# Mutations in a nanobody designed against an Hcp1 family effector

The target is an Hcp1 family type VI secretion system effector from Pseudomonadota.

Target sequence: MAVDMFLKLGDIKGESLAVGHTEEIEVLSWSWGCSQTGTTHTGTGGGTGTASVQDLTISKYVDKSSPTIVQSCCQGVHMPEAVLTLRKAGGNEPVEYLKITLKEVLVSSHSVGSGGGDQVAESITLNFAQFNMEYQPQDNTGAKKGGVVTGKWNIPKNTANCDSGPGASPSSSSSSRGSSSPRP

Starting nanobody, numbered sequentially along the chain: EVQLLESGGGEVQPGGSLRLSCAASGFTFSDYDMSWYRQAPGKQREWVSVIFTNGQTFYAESVKGRFTISRDNAKNTLYLQMSSLRAEDTAVYYCAKIRPGGVPFNRDSVDYWGQGTLVTVKP

Computed backbone of the complex, before any changes:
């Protein structure tokens, strides 16, 4: 039960007091997924498909971040980055065991409600162009075990290559690799 | 198939206590926010309490300080410990699975309902 969840959403400040995550947004729950439209069940190796990546869904407290998030949603403002971090108690120190980094982030929806008391919750969704999911494996005691395992994707470019800018590639960018870059 | 099976309802005197349970199956229980709702005769279903996946809890003002929601993810079970019961707590109590992105206070955010268990507090 000792899982802390934090969202760093561009420069928007939340109310976290946690060491290493001060002024980030405290997250109550989250949901995310992706699917593939391609198939392998045809005799010709399936159809060519594209990944369908869901927006990241966040449930959070209403806090000082909320008015800015609502305004960002209404304006359609893109932020450079958002980072969701999941942290749990390990032996002597917490372990940040899951991190999802999003690039070119848009708040795609916002909803808020109250049950009539002083507790108010809201839900937001984040659309994005790239994601990078990092998982830190742990041993039976909860301590870090081994290196971080990573999965990433660039949605508009339909590729795991998140490093290159528009139209650029390592093979076309310098004479050290300067063999036949086929395009300008 | 998602199933939510409530138990623990019954009759109780004012000031008494009951513990409700909801056995969940057909989904990964620990991944979802879970709520209790209740419905008194002739009234709309109303939100009582929620427990989020991070363990935080919210309560309707009418039950705050008297009811405690909890979950046991190893047993796929949601609980509601009710104490200091009053006549106005008489209702059918429903276990509710909240859809991702749903604000838990709104009945429209509920993916699946349990069958309900009746709690009667005799006047």
């Amino acid at each position: 039960m000792a899982v802390d969840m934090f969202l760093k959403l561009g420069d928007i400040k939340g109310e976290s007091l946690a060491v290493g995550h001060t002024e980030e947004i405290e997250v109550l729950s989250w949901s995310w997924g992706c699917s593939q439209t391609g198939t392998t069940h045809t005799g010709t190796g399936g159809g060519t498909g594209t990944a369908s990546v869901q927006d990241l869904t966040i449930s959070k407290y209403v806090d000082k971040s909320s008015p800015t998030i609502v305004q960002s949603c209404c304006q359609g403002v893109h932020m450079p980055e958002a980072v969701l971090t999941l942290r749990k108690a390990g032996g002597n120190e917490p372990v940040e065991y899951l991190k999802i980094t999003l690039k070119e982030v848009l708040v795609s929806s916002h909803s808020v409600g109250s049950g009539g008391g002083d507790q108010v919750a809201e839900s937001i969704t984040l659309n994005f162009a790239q994601f990078n999911m990092e998982y830190q494996p742990q041993d039976n005691t909860g301590a870090k075990k081994g290196g971080v395992v990573t999965g990433k994707w660039n949605i508009p470019k339909n590729t795991a290559n998140c490093d290159s800018g528009p139209g650029a590639s390592p093979s076309s960018s310098s004479s050290s690799r300067g063999s036949s870059s086929p395009r300008p | 198939e998602v199933q939510l099976l409530e138990s623990g309802g019954g009759e109780v005197q004012p000031g008494g206590s009951l513990r409700l349970s909801c056995a969940a199956s057909g989904f990964t229980f620990s991944d979802y926010d879970m709520s209790w709702y209740r419905q008194a005769p002739g009234k709309q279903r109303e939100w009582v309490s929620v427990i989020f996946t991070n363990g935080q809890t919210f309560y309707a003002e009418s039950v705050k300080g008297r009811f405690t929601i909890s979950r046991d993810n190893a047993k796929n079970t949601l609980y509601l410990q009710m104490s200091s019961l009053r006549a106005e707590d008489t209702a059918v109590y429903y276990c509710a699975k909240i859809r991702p992105g749903g604000v838990p206070f709104n009945r429209d955010s509920v993916d699946y309902w349990g069958q309900g268990t009746l709690v009667t507090v005799k006047p």

Every structure and outcome we discuss is a computer prediction, and nothing has been measured.

## Phe52Val and Val103Tyr

We begin with Phe52Val in the binder's CDR2 and Val103Tyr in CDR3, and this variant ranks far lower than the start. Phe52 originally rests against target Leu28, and Val103 lies along target Ser111, Val112 and Gly113. With one side chain shrunk and the other enlarged, the binder cannot be placed reliably, and either mutation could be responsible. The start remains our working design.

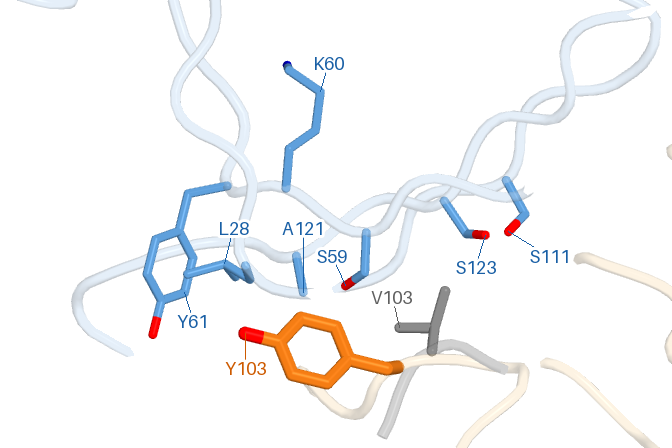
Val103Tyr near target Ser111, Ala121 and Ser123, with the old side chain in gray, the new one in orange and the target's residues in blue. Here and below, any dashes link polar atoms that lie close in one sampled model; the discussion ignores those that don't recur across predictions.

## Thr53Phe

Thr53Phe, alone in CDR2, is predicted to be severely damaging. The small threonine sits against Ser29 on a target strand, whereas phenylalanine yields no dependable complex. A reasonable inference is that a broad, rigid ring fits poorly here. We keep the threonine.

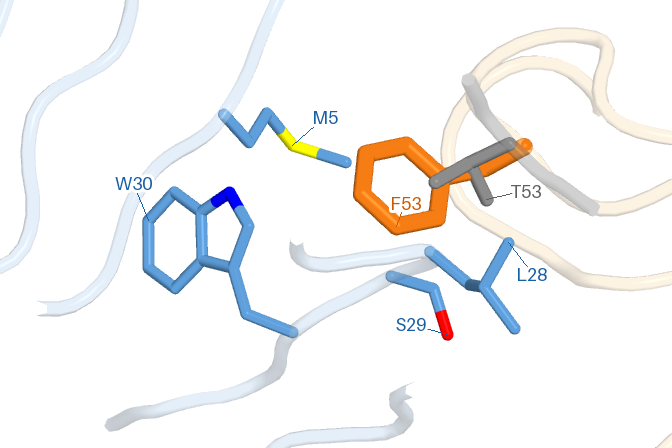
Thr53Phe laid onto the earlier pose, beside target Met5, Leu28, Ser29 and Trp30.

## Asn54Ile and Phe105His

Next come Asn54Ile in CDR2 and Phe105His in CDR3, a pair expected to reduce affinity sharply. Asn54 touches target Met5 and Leu28 and hydrogen bonds to the backbone of Val27 and Leu28. Phe105 covers target Gly113 through Gly115, plus Val120 and Ala121. Isoleucine has no polar group and histidine is a smaller, more polar ring, so both are plausible losses, but the variant's placement is too uncertain to tell. We drop both.

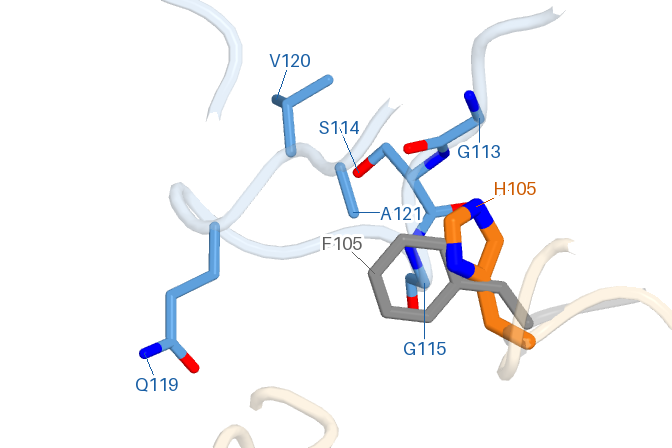
Phe105His on the earlier pose, with target Gly113, Ser114, Gly115, Val120 and Ala121.

## Thr53Val and Phe105Pro

With Thr53Val and Phe105Pro, the binder ranks higher. Valine has nearly the shape of threonine and keeps the contact with target Ser29. Proline still meets the target loop from Gly113 to Gly115 but falls short of Val120 and Ala121, which are picked up by the binder's Phe58 and Phe52, respectively. That redistribution may help, though we cannot credit either mutation separately. Both enter the working design.

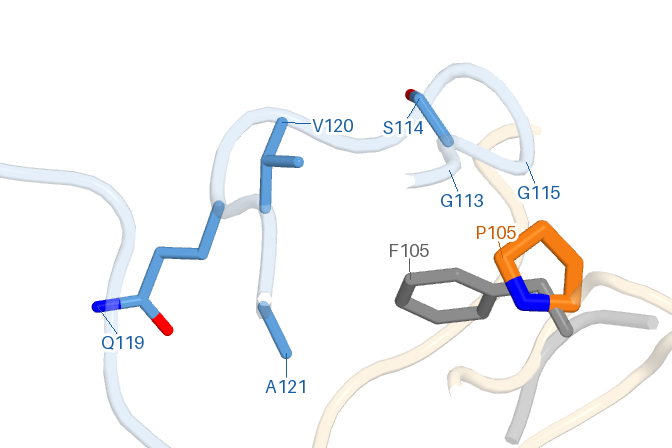
Phe105Pro beside the target stretches Gly113 to Gly115 and Gln119 to Ala121.

## Asp33Glu and Gln56Asn

Now take Asp33Glu in CDR1 with Gln56Asn in CDR2. The variant ranks far below the working design and is set aside. Asp33 hydrogen bonds to target Ser29, while Gln56 leans on target Leu28 and hydrogen bonds to Tyr61. Each mutation keeps the functional group and changes its reach by one carbon, yet no credible binding arrangement remains. Length may matter at one or both positions.

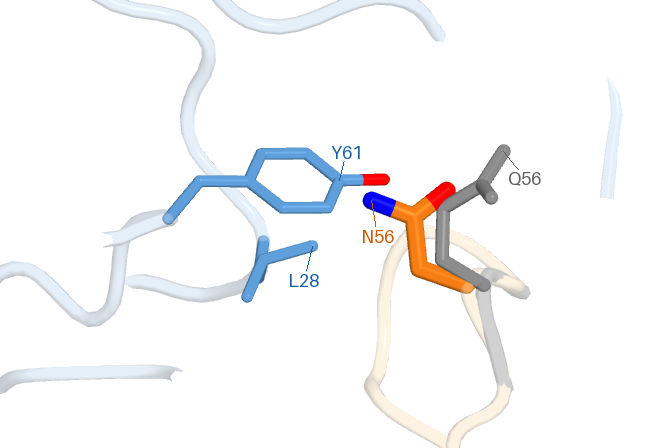
Gln56Asn superimposed on the earlier pose, with target Leu28 and Tyr61.

## Asn54Trp and Gln56Ile

For Asn54Trp with Gln56Ile, the prediction is a large reduction in affinity. Both original residues touch target Leu28, and they hydrogen bond to the target's Val27 backbone and Tyr61, respectively. The variant has no trustworthy position on the target. Replacing two amides with hydrophobic groups probably sacrifices polar contacts, and tryptophan may also crowd the site. The amides stay.

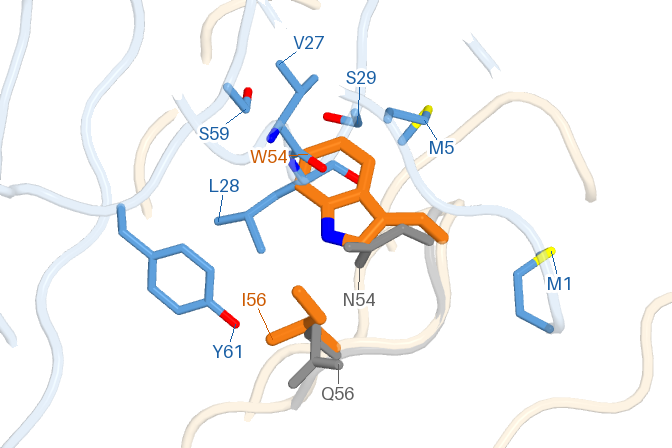
Asn54Trp and Gln56Ile on the earlier pose, among target Met5, Val27, Leu28 and Tyr61.

## Val53Gln

The single mutation Val53Gln is predicted to be strongly damaging in this working design. Valine lies against target Ser29, and with the longer, polar glutamine the binder finds no well-defined orientation. The contacts do not explain so large a drop. We carry on with valine.

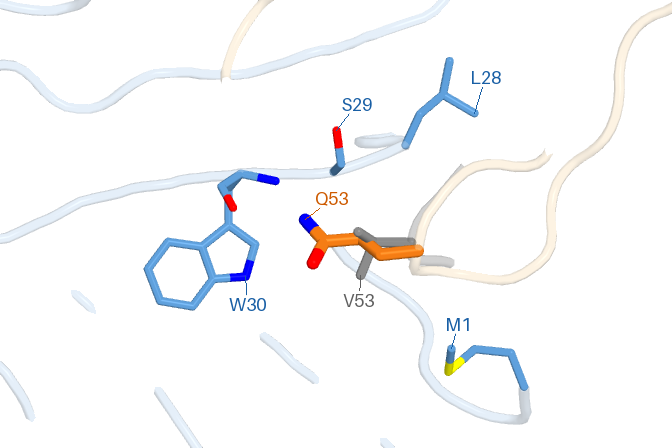
Val53Gln overlaid on the earlier pose, near target Leu28, Ser29 and Trp30.

## Gln56Trp and Gly101Ser

Combining Gln56Trp with Gly101Ser in CDR3 gives a variant that ranks much lower, so we keep neither. Gln56 contacts target Leu28 and Tyr61, and the backbone of Gly101 hydrogen bonds to target Ser123. The new complex is too doubtful to read. Tryptophan may fail to reproduce the hydrogen bond to Tyr61, or serine may disfavor a backbone shape that glycine adopts easily.

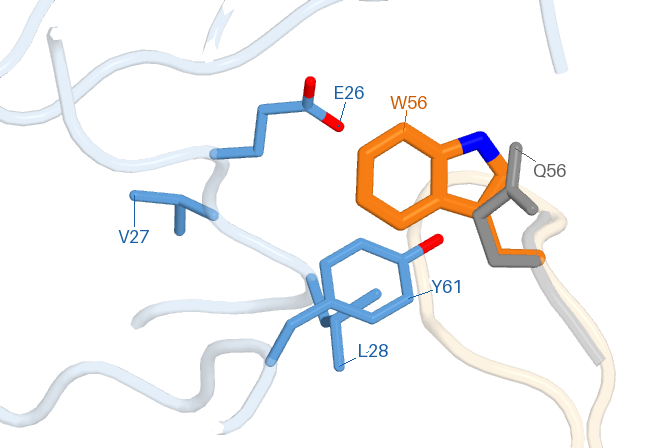
Gln56Trp placed on the earlier pose, with target Glu26, Val27, Leu28 and Tyr61.

## Phe52Trp and Asn54Phe

Phe52Trp and Asn54Phe together are expected to reduce affinity greatly. In the working design, Phe52 touches target Leu28 and Ala121, and Asn54 sits against target Met5, Val27 and Leu28. Enlarging both CDR2 residues may overfill the space around Leu28, although no reliable structure emerges to confirm it. The working design stands.

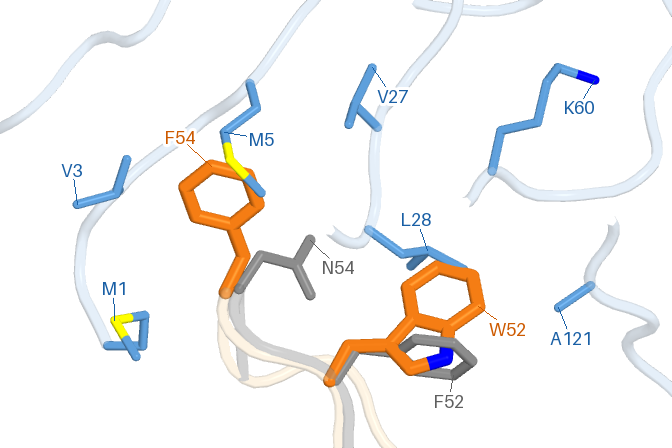
Asn54Phe and Phe52Trp on the earlier pose, with target Met5, Val27, Leu28 and Ala121.

## Asn54Tyr and Pro105Ser

What about Asn54Tyr with Pro105Ser? It ranks far lower, and we leave it behind. Before the change, Asn54 bonds to the target backbone and Pro105 meets target Gly113 through Gly115; afterward, the binder's placement is unresolved. Each bulkier replacement for Asn54 has fared badly, suggesting that a compact amide suits the site, but each has come with a second mutation.

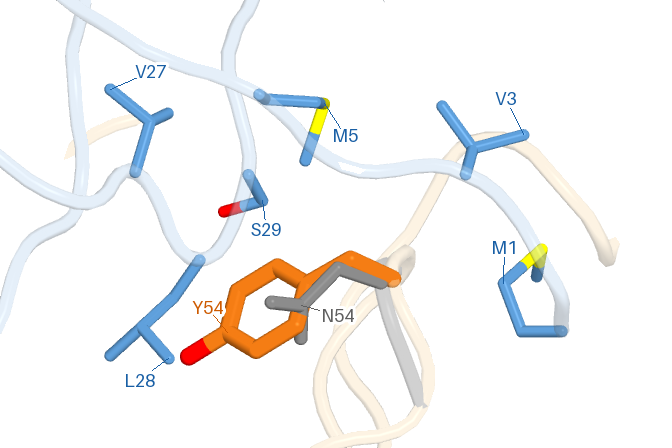
Asn54Tyr laid over the earlier pose, near target Met5, Val27, Leu28 and Ser29.

## Gly102Ser

In CDR3, Gly102Ser by itself is predicted to be highly damaging. Gly102 only grazes target Ser59, yet the serine variant gives no convincing complex. So faint a contact hardly accounts for the result. Perhaps the loop needs a turn that glycine permits, or has no room for a side chain. Glycine stays.

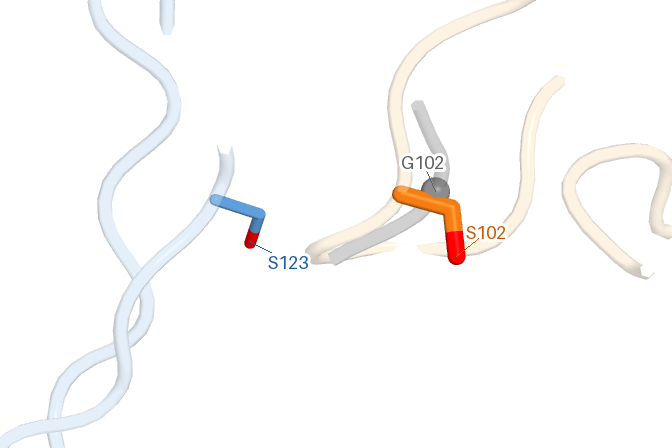
Gly102Ser on the earlier pose, shown with target Ser123.

## Asp31Thr and Pro105Phe

Asp31Thr in CDR1, paired with Pro105Phe, is expected to enhance affinity. Asp31 has no consistent target contact, while Thr31 just brushes target Trp30. The restored phenylalanine covers target Gly113 through Gly115 and extends to Ala121. Meanwhile, the binder's Phe52, Phe58 and Val103 lose touch with target Ala121, Val120 and Glu122, respectively. The gain might come from the ring's wider coverage or from removing a charge at position 31. We carry both mutations forward.

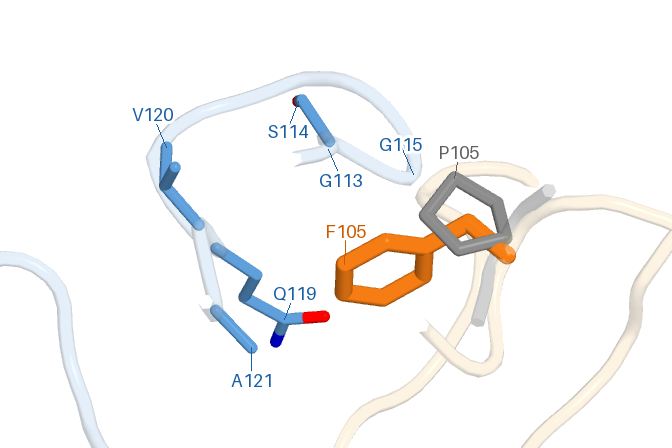
Pro105Phe with target Gly113, Ser114, Gly115, Val120 and Ala121.

## Gln56Tyr and Phe58Ile

The CDR2 pair Gln56Tyr and Phe58Ile ranks lower than this new working design. Tyr56 lies against target Leu28 and Tyr61 but lacks glutamine's hydrogen bond to Tyr61. Ile58 keeps phenylalanine's contacts with target Tyr61 and Gln119 and loses Ala121. Either the missing bond or the smaller packing surface could explain the decline, and we adopt neither mutation.

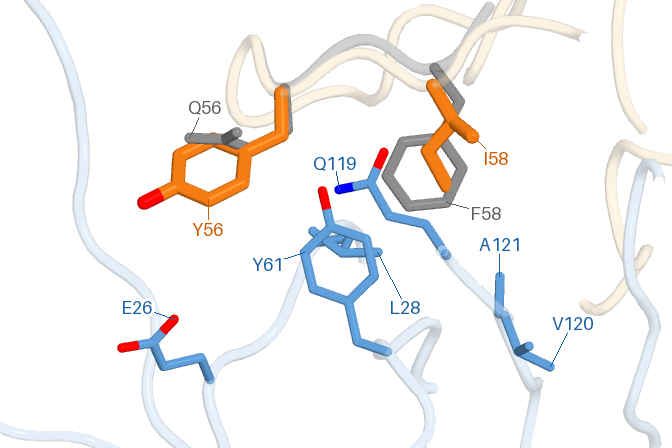
Gln56Tyr and Phe58Ile among target Leu28, Tyr61, Gln119 and Ala121.

## Val53Gln alongside Thr31 and Phe105

We meet Val53Gln again, and this time it is predicted to be advantageous. Glutamine retains the contact with target Ser29 and adds hydrogen bonding to Trp30, including its backbone. Its long, flexible side chain apparently brings an amide to polar groups that valine cannot engage. Gln53 joins the working design.

Notice that the same mutation ranks far lower when the binder carries Asp31 and Pro105. Its effect therefore depends on one or both of those positions.

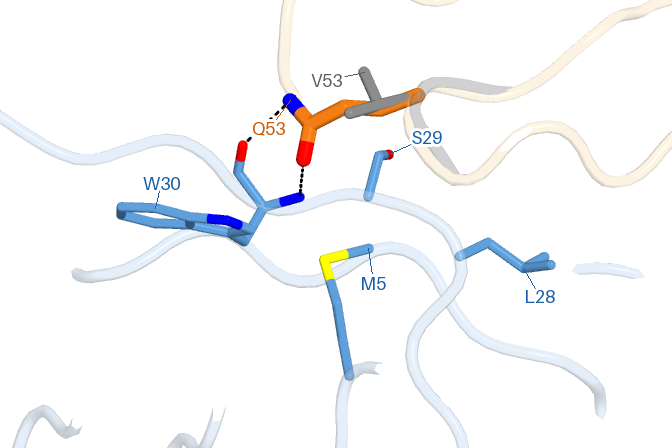
Val53Gln beside target Met5, Leu28, Ser29 and Trp30.

## Gln53Tyr and Phe58Gln

Gln53Tyr with Phe58Gln is expected to reduce affinity steeply. Gln53 engages target Ser29 and Trp30, and Phe58 rests on target Tyr61 and Gln119, but the variant cannot be positioned with any certainty. Tyrosine may be as awkward at 53 as phenylalanine appears to be, while glutamine at 58 gives up an aromatic surface. We discard the pair.

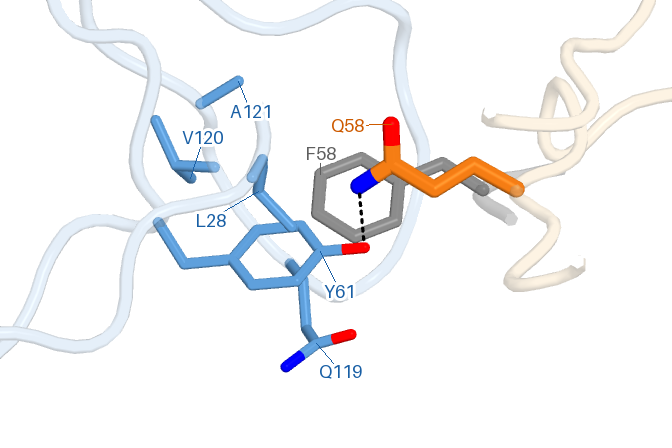
Phe58Gln superimposed on the earlier pose, with target Tyr61, Gln119, Val120 and Ala121.

## Gln53Ile

On its own, Gln53Ile ranks lower. Isoleucine still touches target Ser29, but the hydrogen bonds to Trp30 disappear. Because nothing else is mutated, this supports the idea that glutamine's polar end contributes something beyond packing in this background. We retain Gln53.

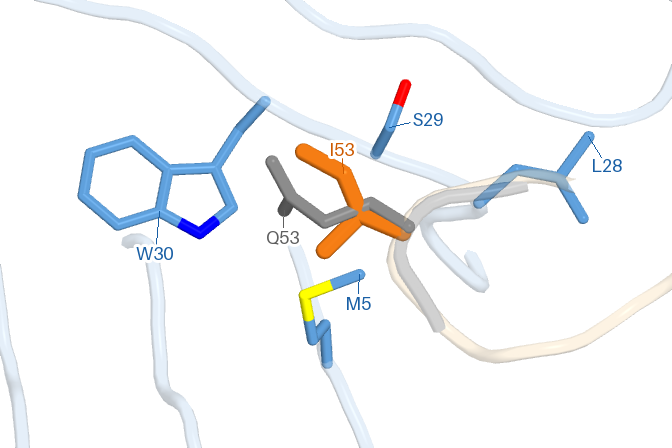
Gln53Ile with target Met5, Leu28, Ser29 and Trp30.

## Gln53Thr and Val103Met

Gln53Thr and Val103Met are predicted to be tolerated, ranking about level with the working design. Threonine keeps target Ser29 and trades the Trp30 hydrogen bonds for bonding to the Leu28 backbone. Methionine keeps target Val112, leaves Ser111 and Gly113, and reaches Ala121, Glu122 and Ser123. The backbone of binder Thr57 also gains a hydrogen bond to target Gln119. Gains and losses may simply balance, and the working design is unchanged.

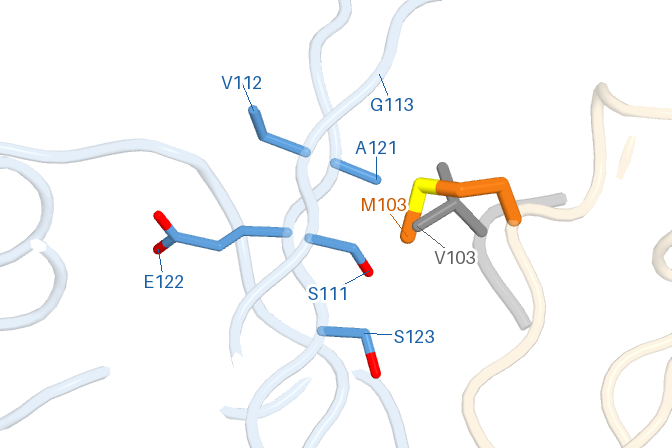
Val103Met with target Ser111 to Gly113 and Ala121 to Ser123.

## Phe52Leu and Gln53Phe

With Phe52Leu and Gln53Phe, the variant ranks far lower and is not kept. Phe52 had been resting on target Leu28 and Gln53 bonding to target Trp30; now no dependable interface appears. A ring at 53 is again a plausible cause, though the smaller leucine at 52 may contribute.

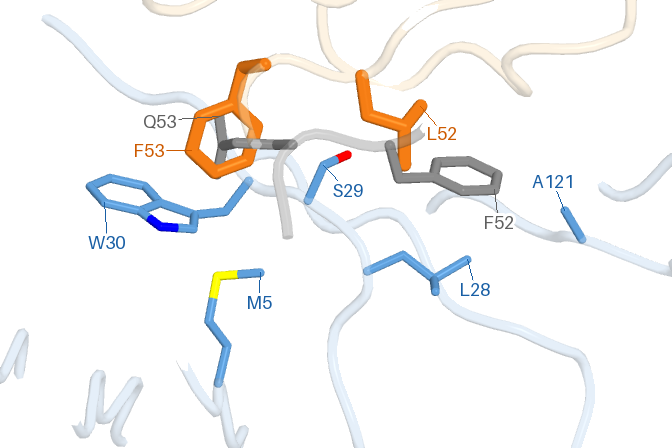
Gln53Phe and Phe52Leu on the earlier pose, near target Leu28, Ser29, Trp30 and Ala121.

## What this target wants from a binder

The best design overall differs from the start by Asp31Thr and Thr53Gln. It ranks far higher than the start, and its interface is predicted with confidence.

Final sequence: EVQLLESGGGEVQPGGSLRLSCAASGFTFSTYDMSWYRQAPGKQREWVSVIFQNGQTFYAESVKGRFTISRDNAKNTLYLQMSSLRAEDTAVYYCAKIRPGGVPFNRDSVDYWGQGTLVTVKP

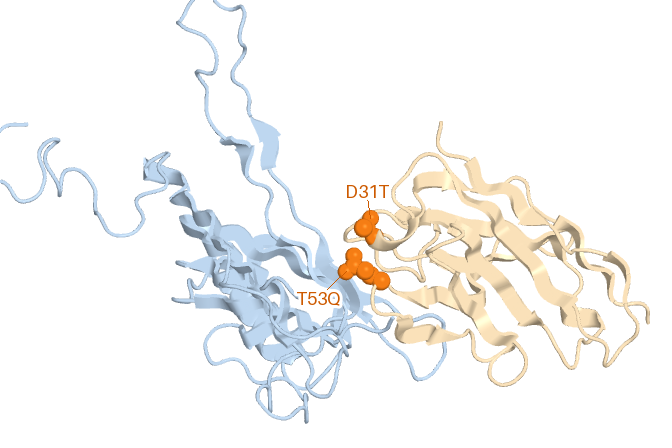
The whole final complex, with the target in pale blue, the binder in pale orange and the changed side chains, Thr31 and Gln53, as orange spheres.

Along the target's Val27 to Trp30 stretch, the predictions favor polar side chains of suitable reach. The binder's Asp33 bonds to Ser29, Asn54 to the Val27 and Leu28 backbone, and Gln53 to Trp30. Glutamine at 53 is favored with Thr31 and Phe105 present, and threonine there does about as well when paired with Met103. Gln56 stays against target Leu28, although its bond to Tyr61 is absent from the final model.

Around these polar contacts, the favored design uses aromatic packing: Phe52 on target Leu28, Phe58 on Tyr61 and Gln119, framework Trp47 on Gly115, and Phe105 across Gly113 to Gly115, Val120 and Ala121. Proline can also serve at 105 in one background. Smaller nonpolar residues complete the surface, with Pro100 on target Ser31 and Val103 along Ser111 to Gly113. The backbones of binder Tyr59 and Gly101 bond to target Gln119 and Ser123, and framework Lys64 forms a salt bridge with target Asp118, which also lies near the binder's like-charged Glu61.

The predictions argue most directly against an aromatic ring at 53 and against serine in place of Gly102. They also disfavor bulky residues at 54 and the replacements tried at 33, 52, 56, 58 and 101, though that evidence comes only from paired mutations.